# Tuning a nanobody against a fungal carrier domain

The starting design is a nanobody that sits with all three binding loops, and part of its framework, against the carrier domain of the nonribosomal peptide synthetase vlms from *Lecanicillium* sp.

Target sequence: SSMSTVEQELRQIWSKVLDVPLRSVTYSANFFSLGGDSITAMQVVSACRARGIIVTVRKVLDCQTIPQLALAAESQA

Starting nanobody: QVQLVESGGGLVQAGGTLKLSCAASGSISSLHRVAWYRQAPGKQRELVASIFINGVIFYADSVKGRFTISKDNAENTLYLRMNSLKPEDTAVYYCKATLFEGLVRYDYWGQGTQVTVSS

Predicted structure:
């Protein structure tokens, strides 16, 4: 698998926060197209922190796919 | 508290059409997400379709093109129009609503309505 540990965690977080099947959270899926908004972005940040992943709300809203957000989170570390 | 009551289920032949309704107590327009789920015997409950407060609609792949989710804010009712029904659509269909009060999430479920599609 080419999917990183951070990407795997983010997929799980999005699935739970957005209440969509994990299989629907593909690496090309768009946060907003899955129903994401500023409220769910804050939920994602909180869930990420619980797993040791540090991202801002702005990064969640700006990095609209799993690979994009994972890259932003890994760059900050 | 949001109360949800489903109706419109029944027995239908394959290829048929049904329209499910879910009456919500209070304003459906303020709910962050409203959705239909279904559970077939021996299977896990699965998402069928949802509408988010921002207007985004999601459909499960298995029903896309055949089912239409909609809501009527004036009547506080969520609908699911099911066309081209197949025996594998047989399930109890549940209405779900999600409300955010600040950052606190509340999920509400209806009691379900049975849909049976005969071959």
């Amino acid at each position: 698998s080419s999917m990183s540990t951070v990407e795997q965690e983010l997929r799980q977080i999005w699935s739970k926060v957005l209440d969509v099947p994990l299989r629907s959270v593909t690496y090309s899926a768009n946060f907003f197209s899955l129903g994401g908004d500023s409220i769910t972005a804050m939920q994602v940040v909180s869930a990420c922190r619980a797993r040791g992943i540090i991202v801002t709300v702005r990064k969640v809203l700006d990095c609209q796919t799993i690979p994009q957000l994972a890259l932003a989170a890994e760059s900050q570390a | 508290q949001v109360q949800l009551v489903e109706s419109g289920g029944g027995l239908v032949q394959a290829g048929g059409t049904l329209k499910l309704s879910c009456a919500a107590s209070g304003s459906i327009s303020s709910l962050h997400r409203v959705a239909w789920y279904r559970q077939a015997p021996g299977k896990q409950r699965e998402l069928v379709a949802s509408i988010f407060i921002n207007g985004v609609i999601f459909y499960a792949d298995s029903v896309k093109g055949r089912f239409t989710i909609s809501k009527d804010n004036a009547e506080n009712t969520l609908y699911l129009r099911m066309n081209s029904l197949k025996p594998e659509d047989t399930a109890v269909y549940y209405c779900k609503a999600t409300l955010f009060e600040g950052l606190v999430r509340y999920d509400y479920w209806g009691q379900g309505t049975q849909v049976t599609v005969s071959s």

Residues are numbered sequentially along each chain, not by an antibody scheme. Structures and outcomes alike are computed rather than measured, with each effect drawn from a comparison of predicted interfaces.

The nanobody surrounds the target's Asp19 with salt bridges from Arg33, Lys96 and Arg105 and a hydrogen bond from framework Tyr37. In CDR1, His32 bonds to target Asp37. CDR2 lies across target Pro21, Ser24, Leu34 and Gly35, while Phe100 and Leu103 of CDR3 rest on the target helix carrying Ile39, Met42 and Gln43. Each new design is made from the best so far, the working design, and compared with it.

## 1. What do F100V, L103P and R105G do together?

The predicted effect is strongly negative, so the starting design stays. These CDR3 mutations remove the ring against target Ile39 and Gln43, the leucine on target Met42 and a salt bridge to target Asp19. No reliable pose emerges, and the blame cannot be divided among the three.

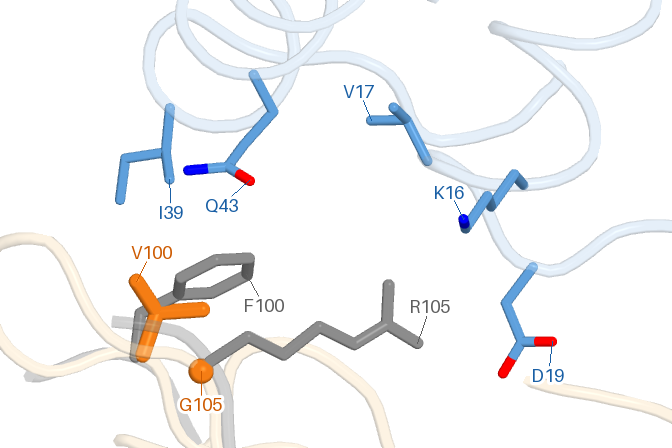
R105G and F100V laid onto the earlier pose, with old side chains in gray, new ones in orange and target Lys16, Val17, Asp19, Ile39 and Gln43 in blue. These views use one predicted model apiece and draw its polar contacts as dashes; only those that persist from model to model count as bonds in the text.

## 2. What about F100T alone?

This too is computed to be highly unfavorable. The nanobody's Phe100 offers a broad nonpolar face to target Ile39 and Gln43. Small, polar threonine probably cannot cover that patch, although the new pose is too uncertain to show it.

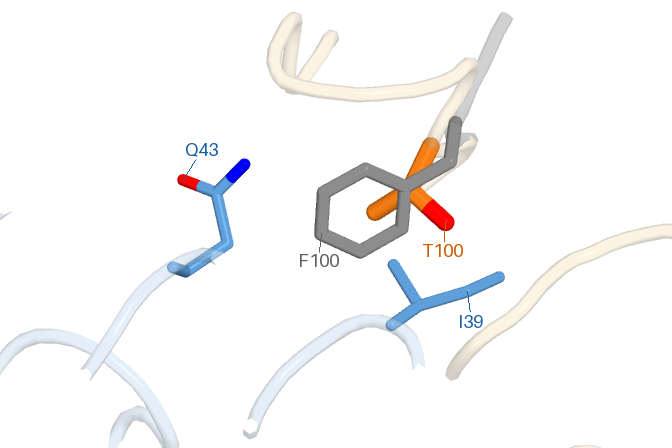
F100T overlaid on the earlier pose, beside target Ile39 and Gln43.

## 3. How does L103G fare?

Its predicted effect is negative, though less severe. In CDR3, Leu103 leans on target Met42 while its backbone bonds to target Gln43. The mutant's contacts are unclear, but glycine removes the side chain and may loosen the backbone as well.

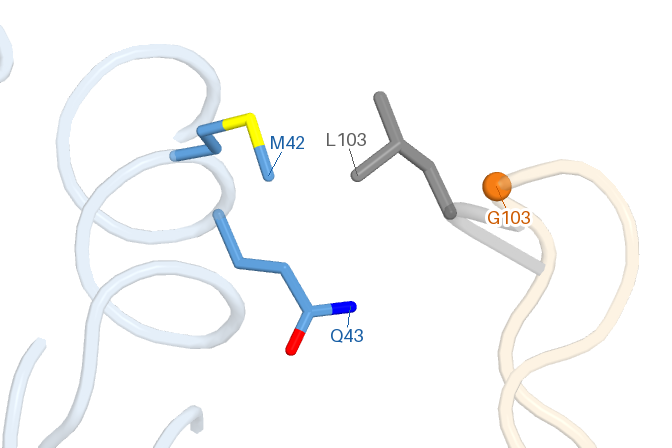
L103G with target Met42 and Gln43.

## 4. What happens with R105M?

The mutation is computed to be very unfavorable. The nanobody's Arg105 pairs with target Asp19 and bonds to the backbone of target Val17. Methionine keeps much of the length but has neither the charge nor the hydrogen bond donors, which may be why the model finds no convincing placement.

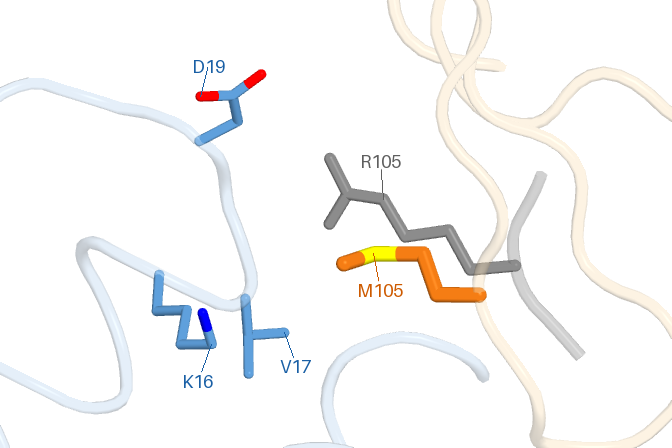
R105M near target Lys16, Val17 and Asp19.

## 5. How do F52S, F100Y and R105F combine?

The predicted effect is sharply negative. CDR2 loses the ring lying on target Leu34 and Gly35, while CDR3 gains a hydroxyl at position 100 and again gives up a salt bridge to target Asp19. No dependable pose is available, and no single mutation can be held responsible.

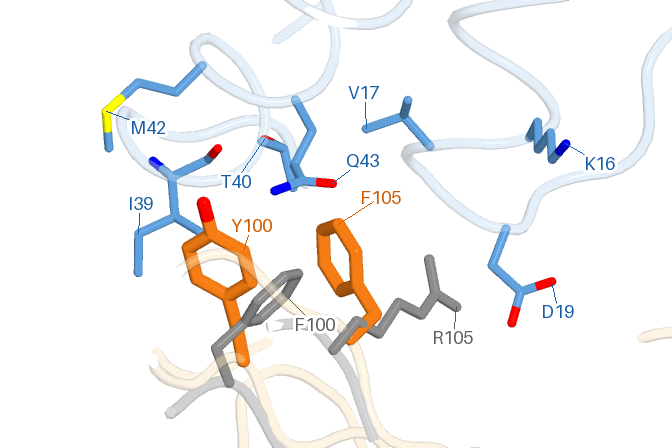
R105F and F100Y on the earlier pose, with target Lys16, Val17, Asp19, Ile39, Thr40, Met42 and Gln43.

## 6. What does H32N do in CDR1?

It is computed to be strongly unfavorable. The nanobody's His32 both touches target Asp37 and bonds to it. Asparagine can also donate a hydrogen bond, so the ring's reach or shape may matter, but the mutant cannot be placed well enough to tell.

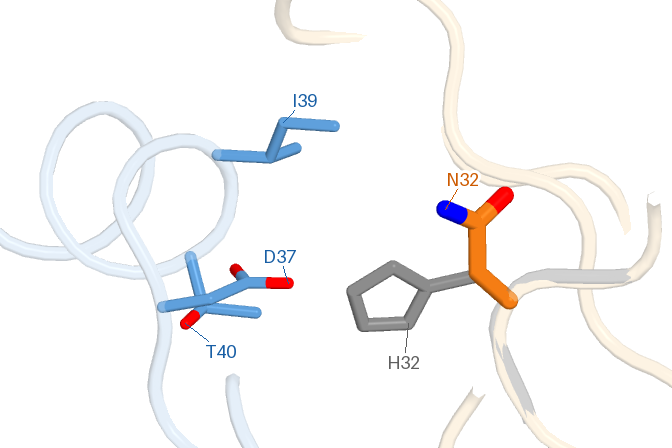
H32N superimposed on the earlier pose, near target Asp37, Ile39 and Thr40.

## 7. What does F52N do in CDR2?

The predicted effect is positive, and F52N enters the working design. Where phenylalanine rests on target Leu34 and Gly35, asparagine makes a hydrogen bond to the Gly35 backbone. The nanobody's Asn54 also gains a bond to target Asp37. Glycine leaves its backbone accessible, so this target loop plausibly suits a small polar partner.

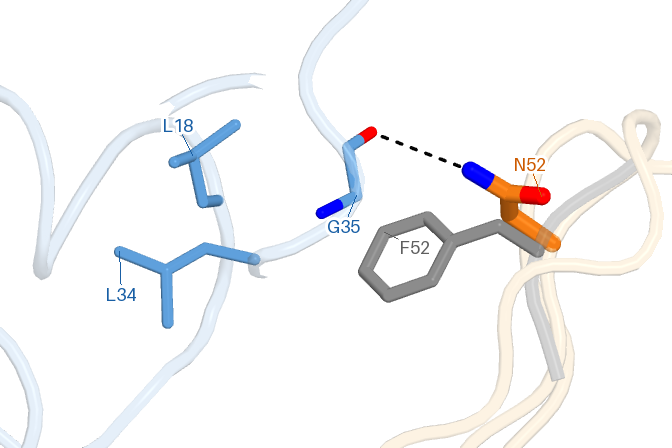
F52N beside target Leu18, Leu34 and Gly35.

## 8. How does the nearby N54R play out?

It has a large negative predicted effect and is dropped. This CDR2 position trades its bond to target Asp37 for bonds to the backbone of target Phe32 and Gly36. Elsewhere, the nanobody's Leu47 reaches target Pro21, and its Arg105 loses a bond to the backbone of target Lys16. The long arginine forms no salt bridge with the aspartate and may instead nudge the whole interface.

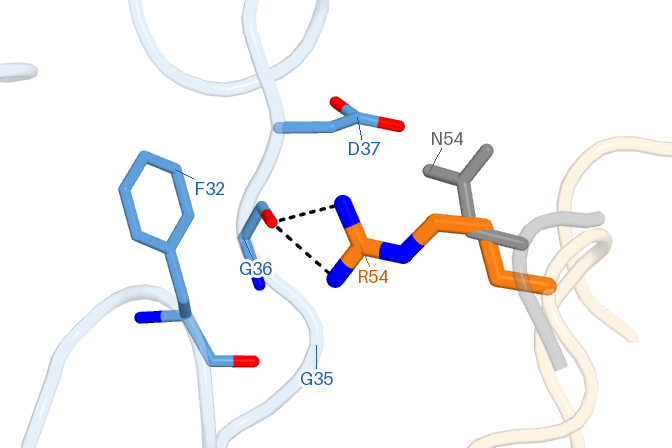
N54R among target Phe32, Gly35, Gly36 and Asp37.

## 9. What comes of F58E?

The result is computed to be very unfavorable. Phe58 in CDR2 covers target Pro21 and Ser24, and aromatic rings often stack well against proline. Glutamate is costly to strip of water and probably fits this patch poorly, though its own contacts remain unresolved.

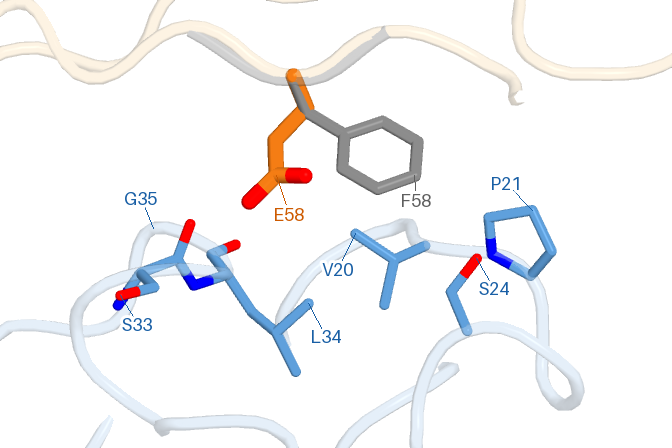
F58E laid onto the earlier pose, with target Val20, Pro21, Ser24, Ser33, Leu34 and Gly35.

## 10. What is the effect of K96Y?

The predicted effect is strongly negative. Lys96 in CDR3 forms a salt bridge with target Asp19, which neutral tyrosine cannot do. Lost charge and added bulk are both plausible causes, and there is no trustworthy pose to separate them.

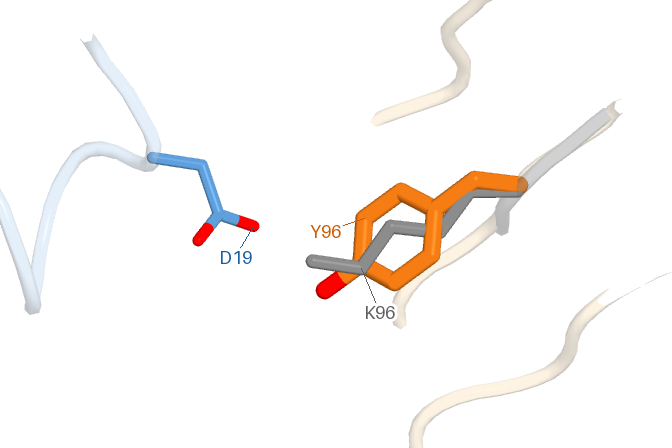
K96Y on the earlier pose, next to target Asp19.

## 11. How does R33H compare?

It is computed to be favorable and joins F52N in the working design. This CDR1 residue stays against target Asp19, with a hydrogen bond replacing its salt bridge. The nanobody's Ser50 gains a bond to that aspartate's backbone, and framework Leu47 settles on target Val20 and Pro21.

In exchange, CDR2 loses the contacts of Asn52 and Val56 with target Gly35, and of Asn54 with target Asp37. The shorter histidine may allow a better overall seating.

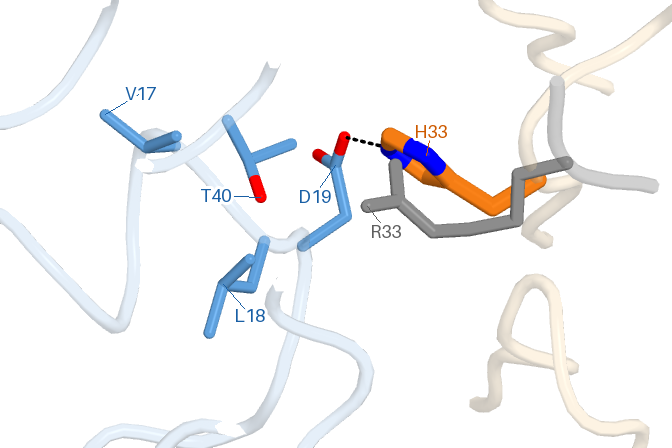
R33H with target Val17, Leu18, Asp19 and Thr40.

## 12. What follows from T98I, F100Y and E101V?

Their joint predicted effect is heavily negative, and the set is discarded. In CDR3, Ile98 presses on target Asp19, which threonine only grazes. Tyr100 keeps target Ile39 and Gln43, loses Thr40 and bonds to the Val17 backbone, while nanobody position 101 makes no lasting contact either way.

Elsewhere, the nanobody's His32 reaches target Ile39 and CDR2 regains its bonds to target Gly35 and Asp37. Contacts with target Val20 and the backbones of Asp19 and Leu34 disappear. This mixed exchange does not explain so large a setback.

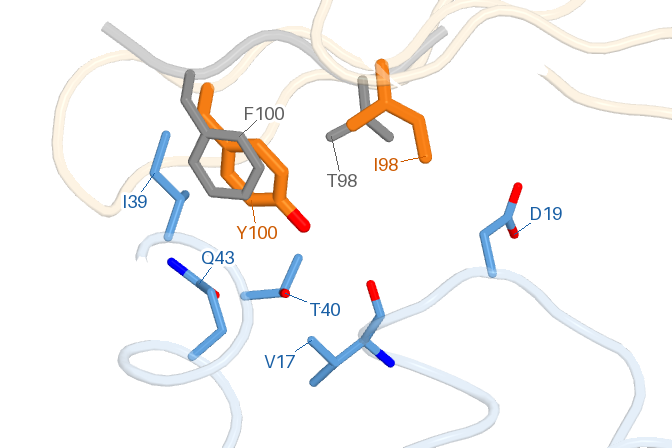
F100Y and T98I near target Val17, Asp19, Ile39, Thr40 and Gln43.

## 13. Where do H33Y, S50I and Y59V lead?

The trio is computed to be highly unfavorable. The nanobody's His33 and Ser50 both bond to target Asp19, whereas its Tyr59 merely brushes target Pro21. Larger side chains might crowd the aspartate, but the pose is too doubtful to confirm that.

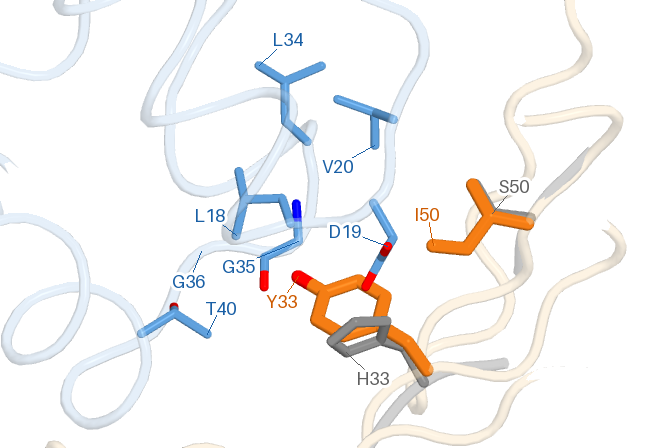
H33Y and S50I overlaid on the earlier pose, with target Leu18, Asp19, Val20, Leu34, Gly35, Gly36 and Thr40.

## 14. What about S50E, N54P and L103I?

A large negative effect is predicted. In CDR2, Glu50 would bring a like charge near target Asp19, and proline removes the asparagine that now bonds to the backbone of target Phe32. In CDR3, isoleucine reshapes the side chain facing target Met42. Any of these could contribute, since the nanobody finds no clear seat.

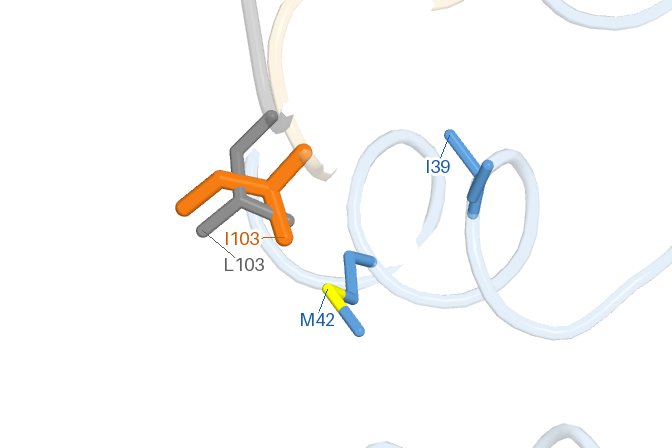
L103I on the earlier pose, beside target Ile39 and Met42.

## 15. How do H33R, S50K and Y59F fare?

They are computed to be strongly unfavorable. Two long, positive side chains replace the nanobody's compact hydrogen bond partners for target Asp19, and position 59 loses a hydroxyl at the interface edge. The new contacts are uncertain, but adding positive charge around an aspartate appears to be no sure gain.

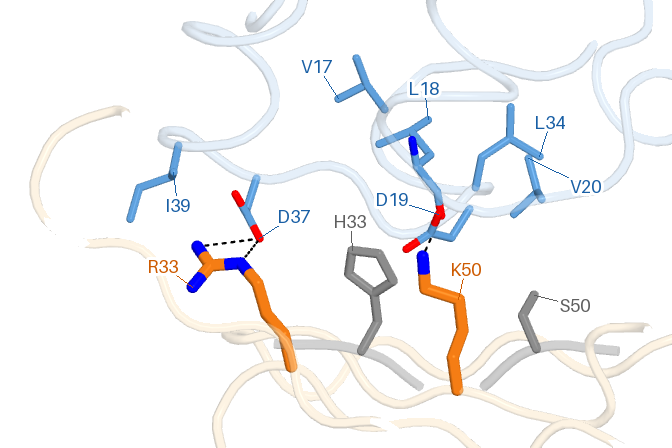
H33R and S50K with target Val17, Leu18, Asp19, Val20, Leu34, Asp37 and Ile39.

## 16. What do H33K, F58L and T98I do together?

The predicted effect is positive, and all three pass into the working design. Lys33 in CDR1 exchanges histidine's contacts with target Asp19 for bonds to the backbone of target Leu18 and Asp19. Phe58 in CDR2 by now spans target Val20, Pro21, Ser24 and Leu34, and leucine keeps only the last. Ile98 in CDR3 makes fuller contact with target Asp19 than threonine does.

The nanobody's Asn52 and Val56 recover target Gly35, and its Asn54 recovers target Asp37. Its Leu47 leaves target Val20, while its Ser50 and Asn52 lose bonds to the backbones of target Asp19 and Leu34, respectively. The fit may be better balanced, but the credit belongs to the set.

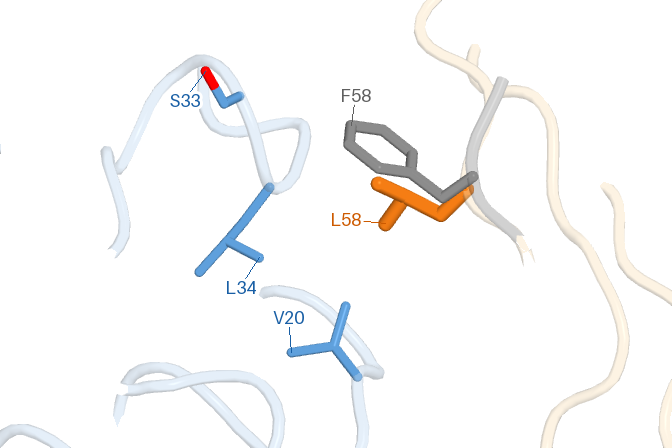
F58L with the old binder laid onto the new pose, near target Val20, Ser33 and Leu34.

## 17. What happens with G102S?

The predicted effect is about neutral, so glycine stays. Neither residue makes a persistent target contact at this CDR3 position, which probably leaves the added hydroxyl little to do.

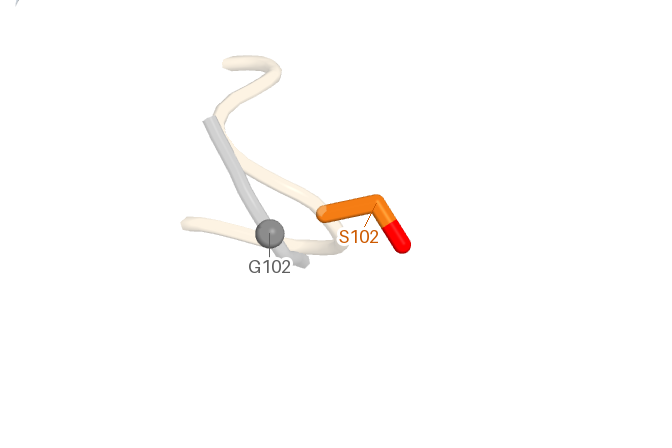
G102S, with no target residue close enough to draw.

## 18. How does E101V behave alone?

It is computed to make little difference and is not kept. Neither glutamate nor valine engages the target steadily from this part of CDR3. With T98I also present in a favorable set, suspicion for design 12 falls on F100Y, though that mutation is never tested alone and the backgrounds differ.

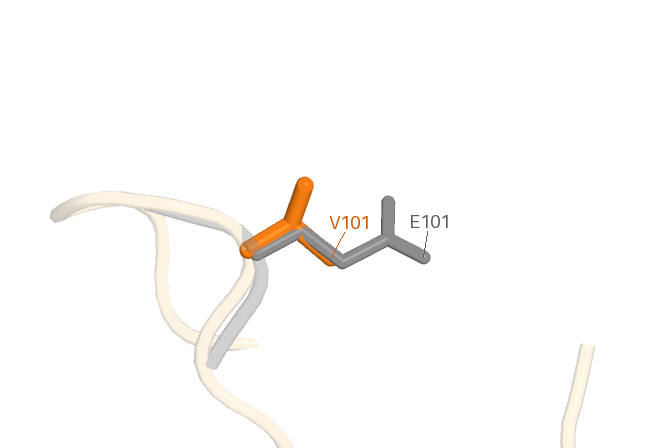
E101V, with no target residue near enough to be shown.

## What does this target want from a binder?

The best design overall carries R33K, F52N, F58L and T98I relative to the start. It is computed to be far more favorable, and its interface is predicted with confidence.

Final nanobody: QVQLVESGGGLVQAGGTLKLSCAASGSISSLHKVAWYRQAPGKQRELVASININGVILYADSVKGRFTISKDNAENTLYLRMNSLKPEDTAVYYCKAILFEGLVRYDYWGQGTQVTVSS

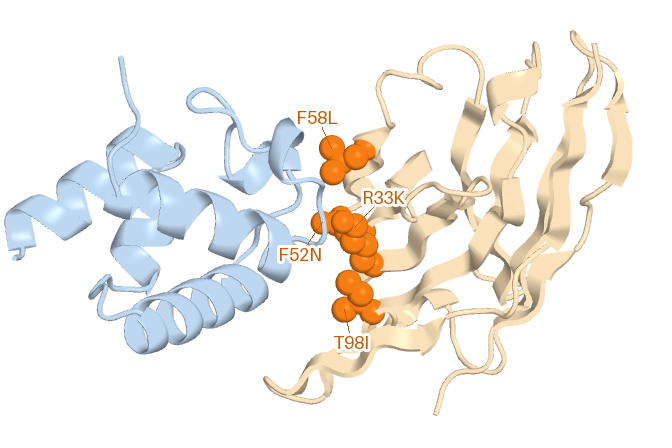
The whole final complex, with the target in pale blue, the binder in pale orange and side chains that differ from the start as orange spheres.

The predictions favor a polar network around target Asp19, with positive charges from the nanobody's Lys96 and Arg105 and a hydrogen bond from its Tyr37. Nanobody position 33 needs no salt bridge: histidine improves on arginine, and lysine, introduced alongside Leu58 and Ile98, bonds to the target backbone.

Along the target stretch from Leu34 to Asp37, they favor the nanobody's His32 and compact hydrogen bonding side chains at 52 and 54, flanked by nonpolar ones at 56 and 58. On the target helix bearing Ile39, Met42 and Gln43, they favor hydrophobic cover from the nanobody's Phe100 and Leu103.

On the nanobody, the predictions argue against shrinking 100 or 103, neutralizing 96 or 105, or placing asparagine at 32, arginine at 54 or glutamate at 58. Larger residues at 50 are also suspect, though they appear only in combinations. The mutations tried singly at 101 and 102 leave predicted binding about the same.